# Editing a minibinder against chaperone modulatory protein CbpM

The target is the bacterial chaperone modulatory protein CbpM.

Target sequence: MEKDVWTVREVVEILNIDEEFIAALQREDIITLMRDDSRGGNLLRRQEIDKIRVAKVLVEDMDINLPGVEVILGMRQNMIDMRRQFDDILKDLADEIRRMFEQGP

Starting binder: SKILDFLLQLLNENFEEVKEFAKVVKNPEKLFKVLFFLYKENVKDEAKEKFGFDKEELEEVEKILEKEFRKIKKEFIKEIKKMLKKKK

The predicted pose of the binder on its target:
């Protein structure tokens, strides 16, 4: 919440990724860059950074190509949009964690 | 299992995306790993935002989710294979 936009260079450092990976995601229209020459050129909003973080794991750890990443990021959004059922699962999980800490490990 | 039901509902409501993924990857086990990763990340984010879970509590969340996903893996993969054999 403190910071809303980052330069591409900042994201490269934060996520430990290649700038070329970000460029590839942009070429595939998976992410959108903002342009602001007064702030160092190309900028990324937080939600784009979140997509890049997830995309990195999908490509590097799960060996998924970029067309697959685009599909999976769509499923990610649909999962987020199923919030009502997610809240029920989350509540049950929170109750379980609370019970654990009341009894000890 | 509520987690299994949730994941199956997600796939059922997004069947066209599942078909596109299957064309590219053709690996139900990888689809399971992807969905587990997405589910885990969303649960951890929500637990942090809604309940203020700290690092230690989030680690316990992850352990519980890993245990639950091991329980449902076989049934989930069976259902995915069944879903992919159904043609639109």

The structures here are computed rather than measured, so read every effect on binding as a prediction.

## Along the binder's helices

Step 1 combines E17F, E46P and E57P, and the design underperforms in silico. Binder Phe17 lies against the target's Gly74, Met75 and Asn78, a closer fit than the glutamate's. But Pro46 in helix 2 loses target Phe86, and Pro57 in helix 3 loses target Ile97. Proline lacks the backbone NH that helices rely on, which probably outweighs the ring's gain. The starting design remains the baseline.

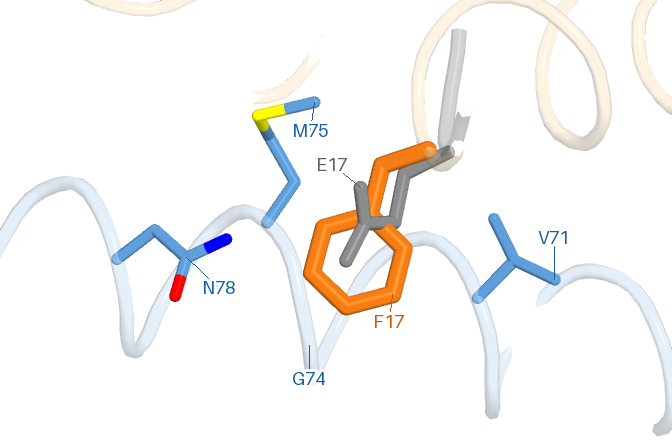
E17F near target Val71, Gly74, Met75 and Asn78, with the old side chain gray, the new one orange and target residues blue. Dashes in these pictures mark polar contacts in a single prediction; only those that persist from model to model count as bonds in the text.

With F6Y, F51R and F53R in step 2, predicted affinity falls. In helix 1, Phe6 touches target Met79, Met82, Gln85, Phe86 and Ile89, whereas Tyr6 keeps only Ile89. The new arginines give up a nonpolar strip of the target (Leu90, Ala94, Ile97) and sit near its Arg98, where charge repulsion likely adds to the cost.

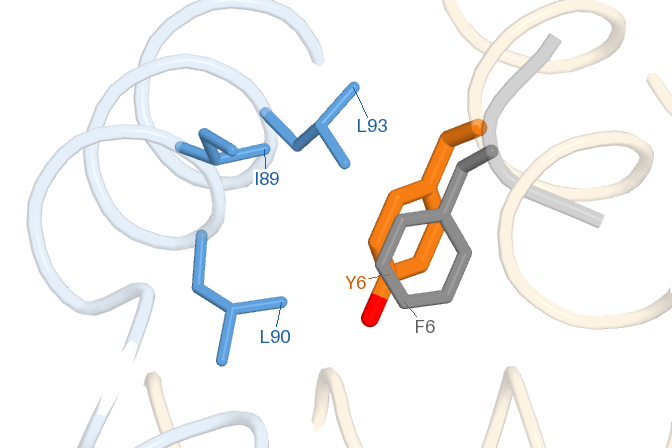
F6Y beside target Ile89, Leu90 and Leu93, with the old binder overlaid on the new pose.

Step 3 brings L10F, E41D and K50E, and the modelled interaction gets stronger. In helix 1, Phe10 keeps the leucine's contacts with target Asn78, Met79 and Met82 and also reaches Met75. Flexible methionines mould well around aromatic rings, making this a plausible source of the gain. Binder Asp41 preserves the salt bridge to target Arg53, while Glu50 loses the one to target Asp87. All three substitutions enter the baseline.

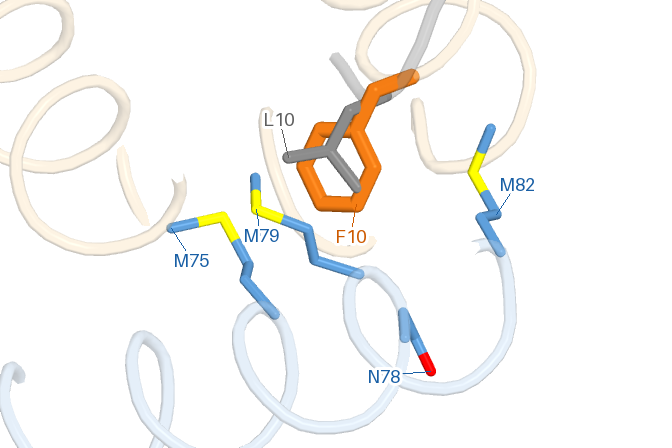
L10F among target Met75, Asn78, Met79 and Met82.

I3H, F6Y and F10L make up step 4, which ranks worse. Binder position 3 only grazes target Ile89 either way. Tyr6 trades target Met82 for Gln85 and Ile89, and the restored Leu10 holds only target Met79. Thinner coverage of the methionines may explain the drop, though the effects of the two positions cannot be separated.

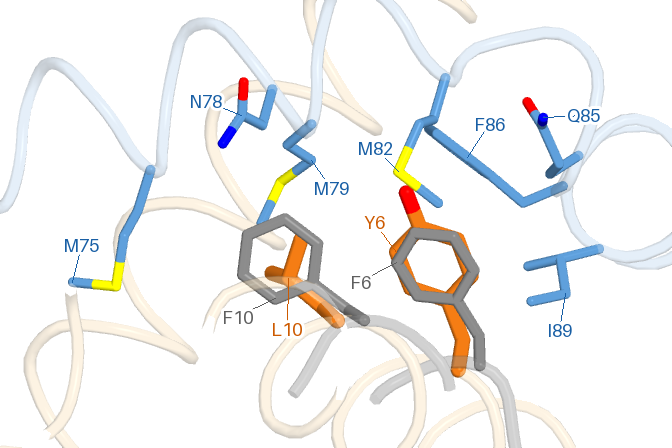
F6Y and F10L with target Met75, Met79, Met82, Phe86 and their neighbours.

Step 5, E17I with V34I, leaves predicted affinity about level. Binder Ile17 touches target Met75, as the glutamate does. In helix 2, Ile34 keeps target Ile72 and adds Met62 and Ile64, but binder contacts elsewhere slip, including Glu20 with target Val71. The extra reach brings no net benefit, and the baseline stays.

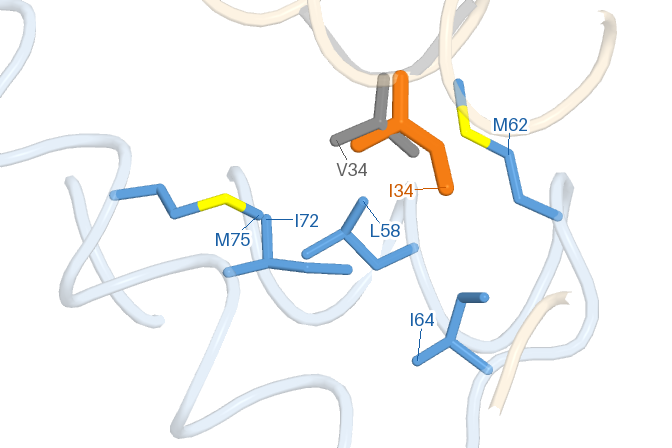
V34I facing target Leu58, Met62, Ile64, Ile72 and Met75.

## Helix 2 and its neighbours

Step 6 introduces N42I and D45Q, and the result outperforms the baseline in silico. Binder Asn42 only brushes target Ile80, whereas Ile42 settles against both Met79 and Ile80. Position 45 has no lasting target contact before or after. Matching a nonpolar side chain to a nonpolar patch is the likelier explanation, and both substitutions carry forward.

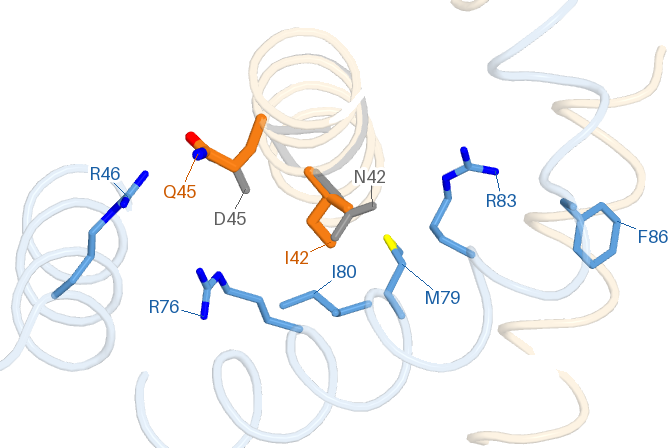
N42I and D45Q near target Arg76, Met79, Ile80, Arg83 and Phe86.

In step 7, F6T, F51V and E57D weaken the modelled interaction. Each shortens a binder side chain. Thr6 touches only target Gln85, abandoning Met79, Met82, Arg83 and Phe86. Val51 loses the target surface from Leu90 to Arg98, and Asp57 scarcely reaches target Ile97 and Phe101. The smaller residues seem unable to span the gap.

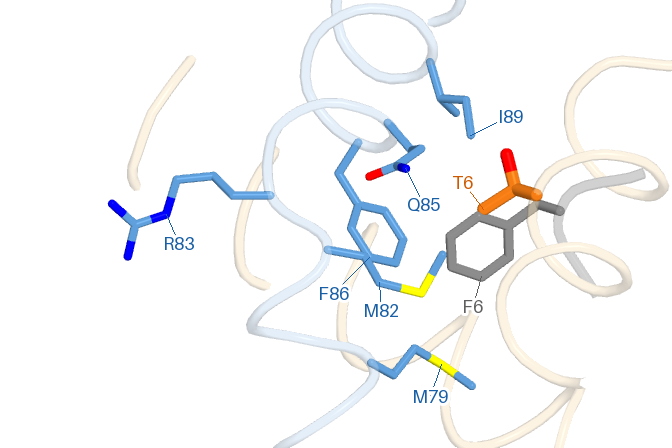
F6T opposite target Met79, Met82, Arg83, Gln85 and Phe86.

Step 8 tries K30N, F37R and E49P, and predicted affinity falls sharply. Binder Phe37 covers target Val54, Val57, Leu58 and Met62; Arg37 keeps only Val57, though it gains a salt bridge to target Asp61. Asn30 loses the lysine's hydrogen bond to the backbone of target Met62. Pro49 removes a salt bridge to target Arg46 and may distort helix 2. The new charge pair apparently cannot repay these losses.

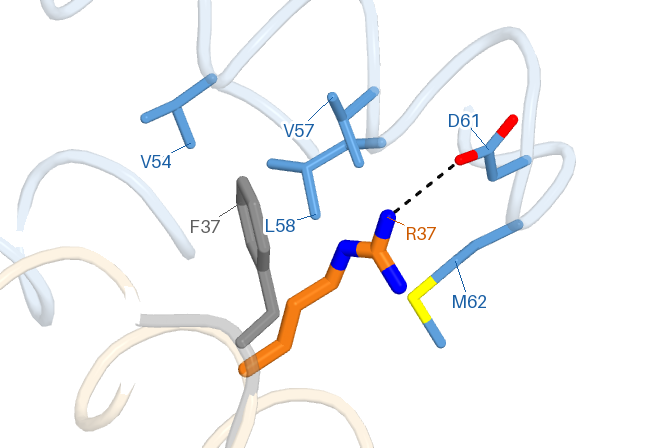
F37R with target Val54, Val57, Leu58, Asp61 and Met62.

V43A and F51Y, in step 9, rank about the same as the baseline and are not kept. Binder Ala43 largely lets go of target Arg83. Tyr51 retains the phenylalanine's contacts with target Leu90, Ala94 and Arg98, losing Lys91. This site seems to accept either ring.

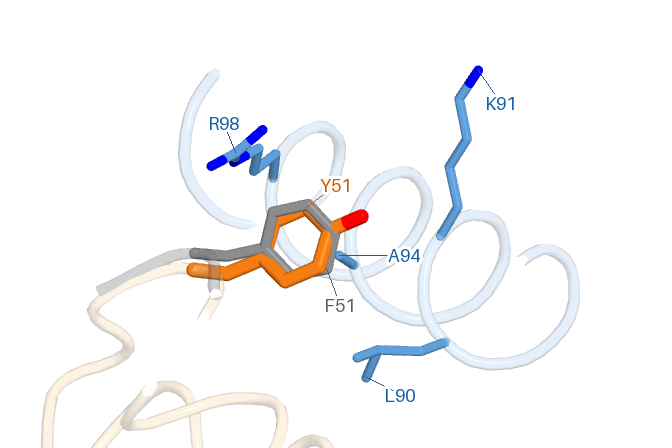
F51Y alongside target Leu90, Lys91, Ala94 and Arg98.

## Around the methionine patch and the loop

Step 10 makes E13K, N14D and L35Q, and the design ranks worse. Binder Asn14 hydrogen-bonds to target Asn78, but Asp14, whose side chain has no amide NH to donate, makes no stable contact. Positions 13 and 35 remain on the fringe of the target's methionines. The lost bond is the most visible cost, although a polar Gln35 could also unsettle the binder's fold.

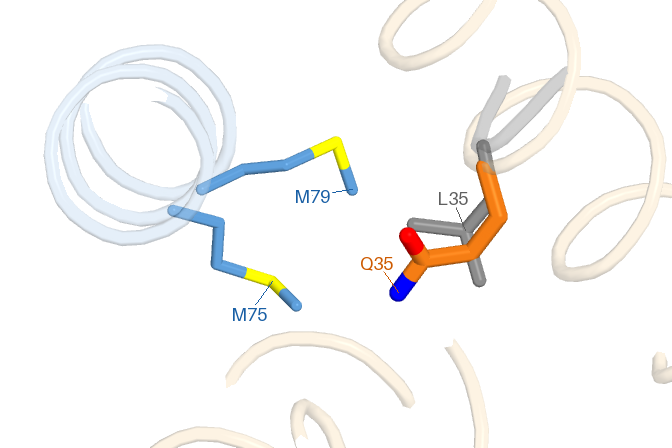
L35Q near target Met75 and Met79.

After L7K, E13D and F53D in step 11, the modelled interaction is much weaker. In the binder's loop, Phe53 rests on target Ala94 and Ile97, and Asp53 leaves them altogether. Lys7 loses the leucine's faint contact with target Met79, while Asp13 gains a closer one with Met82. Binder Lys2 also loses its salt bridges to target Asp88 and Asp92. Replacing nonpolar residues with charges may have disturbed the whole pose.

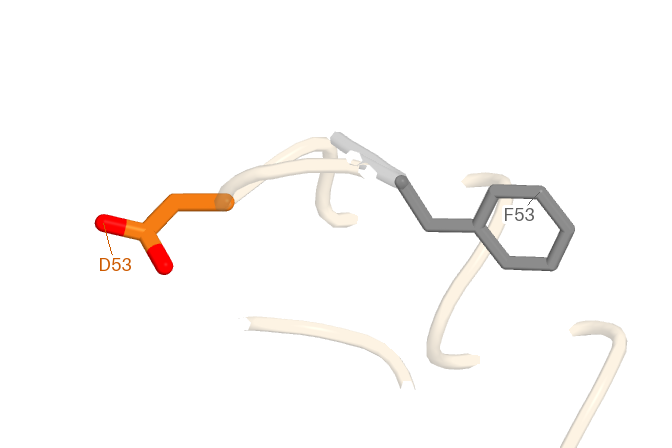
F53D with the old binder overlaid on the new pose and no target residue close enough to draw.

## Across the hydrophobic face

Step 12, with K2W, V18F and F37K, underperforms in silico. Binder Trp2 still touches target Ile89 but cannot form salt bridges with Asp88 and Asp92. Phe18, like the valine, only skims target Met75. Lys37 keeps target Val57 and Met62 but loses Val54 and Leu58. As with arginine, a charged chain seems a poor replacement for the ring.

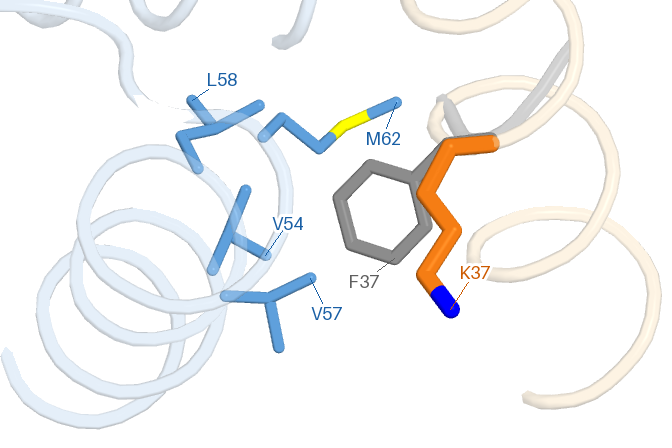
F37K facing target Val54, Val57, Leu58 and Met62.

Step 13 combines E46K, A47L and F51Y, and predicted affinity rises. Binder Lys46 gives up a salt bridge with target Arg83 and lies along Phe86 and Leu90. Leu47 meets target Leu90 and Leu93, where alanine hardly reaches. Tyr51 keeps target Leu90 and Ala94 but loses Lys91 and Arg98. Since F51Y brings no gain in step 9, the nonpolar contacts at 46 and 47 are the likelier contributors. This becomes the baseline.

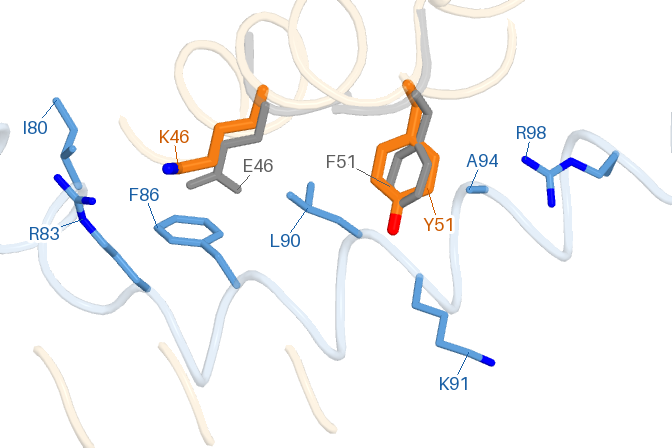
F51Y and E46K with target Arg83, Phe86, Leu90, Ala94 and Arg98.

The design ranks worse with step 14's F6Y, E50Q and E60R. Binder Tyr6 gains a hydrogen bond to the backbone of target Met79 but loses Ile89. Gln50 removes a clash of charges with target Asp87, and Arg60 extends from target Phe101 to Ile97 and Met100. These mostly attractive changes do not explain the result, though every design carrying Tyr6 has underperformed.

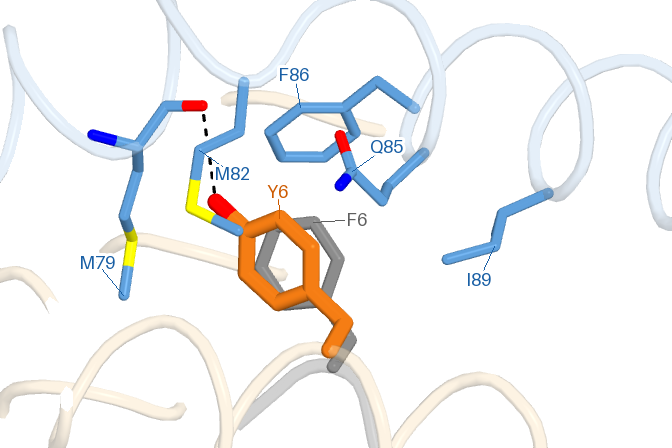
F6Y among target Met79, Met82, Gln85, Phe86 and Ile89.

In step 15, L35M and V43Y lower predicted affinity. Binder Met35 moves closer to target Met79. Val43 touches only target Phe86, while Tyr43 adds Ile89, Leu90 and Leu93, plus hydrogen bonds to the target backbone. Meanwhile binder Gln9, Glu17 and Tyr39 lose contacts. The bulky ring may displace its neighbours, but the contacts give no clear cause.

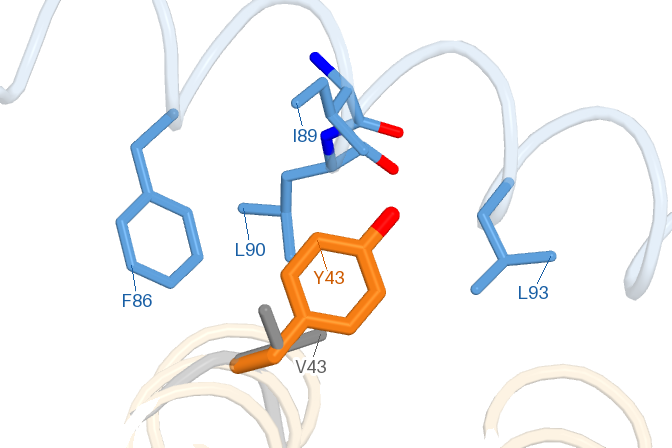
V43Y against target Phe86, Ile89, Leu90 and Leu93.

Step 16 pairs F37W with L47T, and the modelled interaction is essentially unchanged. Binder Trp37 keeps target Val54, Val57 and Met62 but loses Leu58. Thr47 loses target Leu93 and only grazes Leu90. Either both substitutions are tolerated or they offset each other, which cautions against crediting Leu47 alone for step 13. The baseline stands.

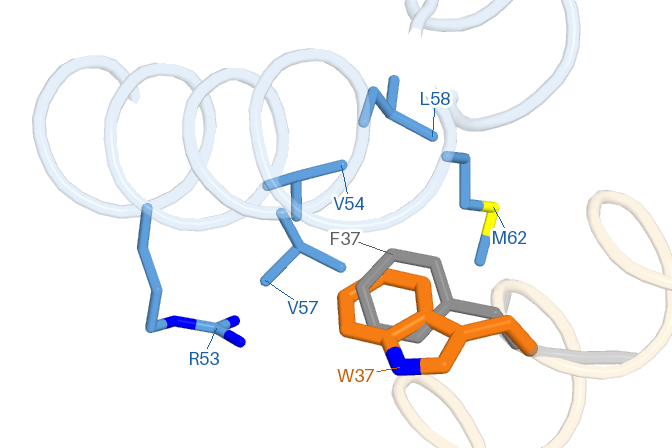
F37W beside target Arg53, Val54, Val57, Leu58 and Met62.

With L38D and I42V in step 17, the design ranks far worse. Binder Leu38 sits against target Ile72, Arg76 and Met79; Asp38 exchanges that packing for salt bridges to target Arg53 and Arg76. Val42 loses target Met79 and Ile80 and almost loses Phe86. Stripping water from a charge is costly, and the salt bridges probably cannot compensate for the lost nonpolar contact.

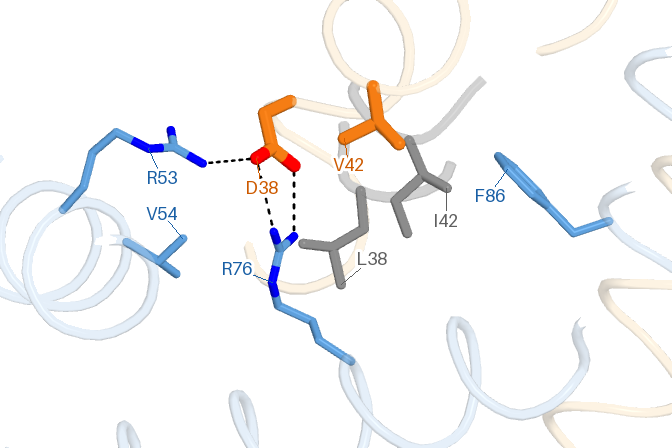
L38D and I42V near target Arg53, Val54, Arg76 and Phe86, with the old binder overlaid on the new pose.

## What CbpM wants from a binder

The best design comes from step 13 and carries L10F, E41D, N42I, D45Q, E46K, A47L, K50E and F51Y. It ranks far better than the start, with a confidently predicted interface.

Final binder: SKILDFLLQFLNENFEEVKEFAKVVKNPEKLFKVLFFLYKDIVKQKLKEEYGFDKEELEEVEKILEKEFRKIKKEFIKEIKKMLKKKK

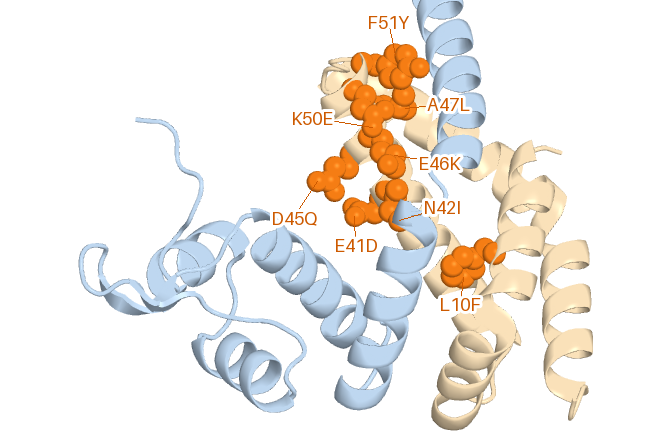
The final complex, with the target pale blue, the binder pale orange and side chains that differ from the start as orange spheres.

Substitutions always came in groups, so each position's role is an inference. The predictions favor continuous nonpolar coverage of the target's helices. Binder Phe6 and Phe10 cover the region around target Met75, Met79, Met82 and Phe86, with Leu38 and Ile42 closing in on Met79 from helix 2. Binder position 37 suits phenylalanine or tryptophan against target Val54, Val57 and Met62. Aromatic rings at binder positions 51 and 53 suit target Leu90, Ala94 and Ile97, and Lys46 and Leu47 fit beside that strip.

Around this core, the predictions favor keeping binder Lys2 near target Asp92, Asn14 at target Asn78, Lys30 at the backbone of target Met62, and an acidic residue at 41 for target Arg53.

They disfavor charges at binder positions 37, 38, 51 and 53, prolines within helices, tyrosine or threonine at 6, and tyrosine at 43. On this target, new salt bridges and hydrogen bonds are not predicted to make up for lost hydrophobic packing.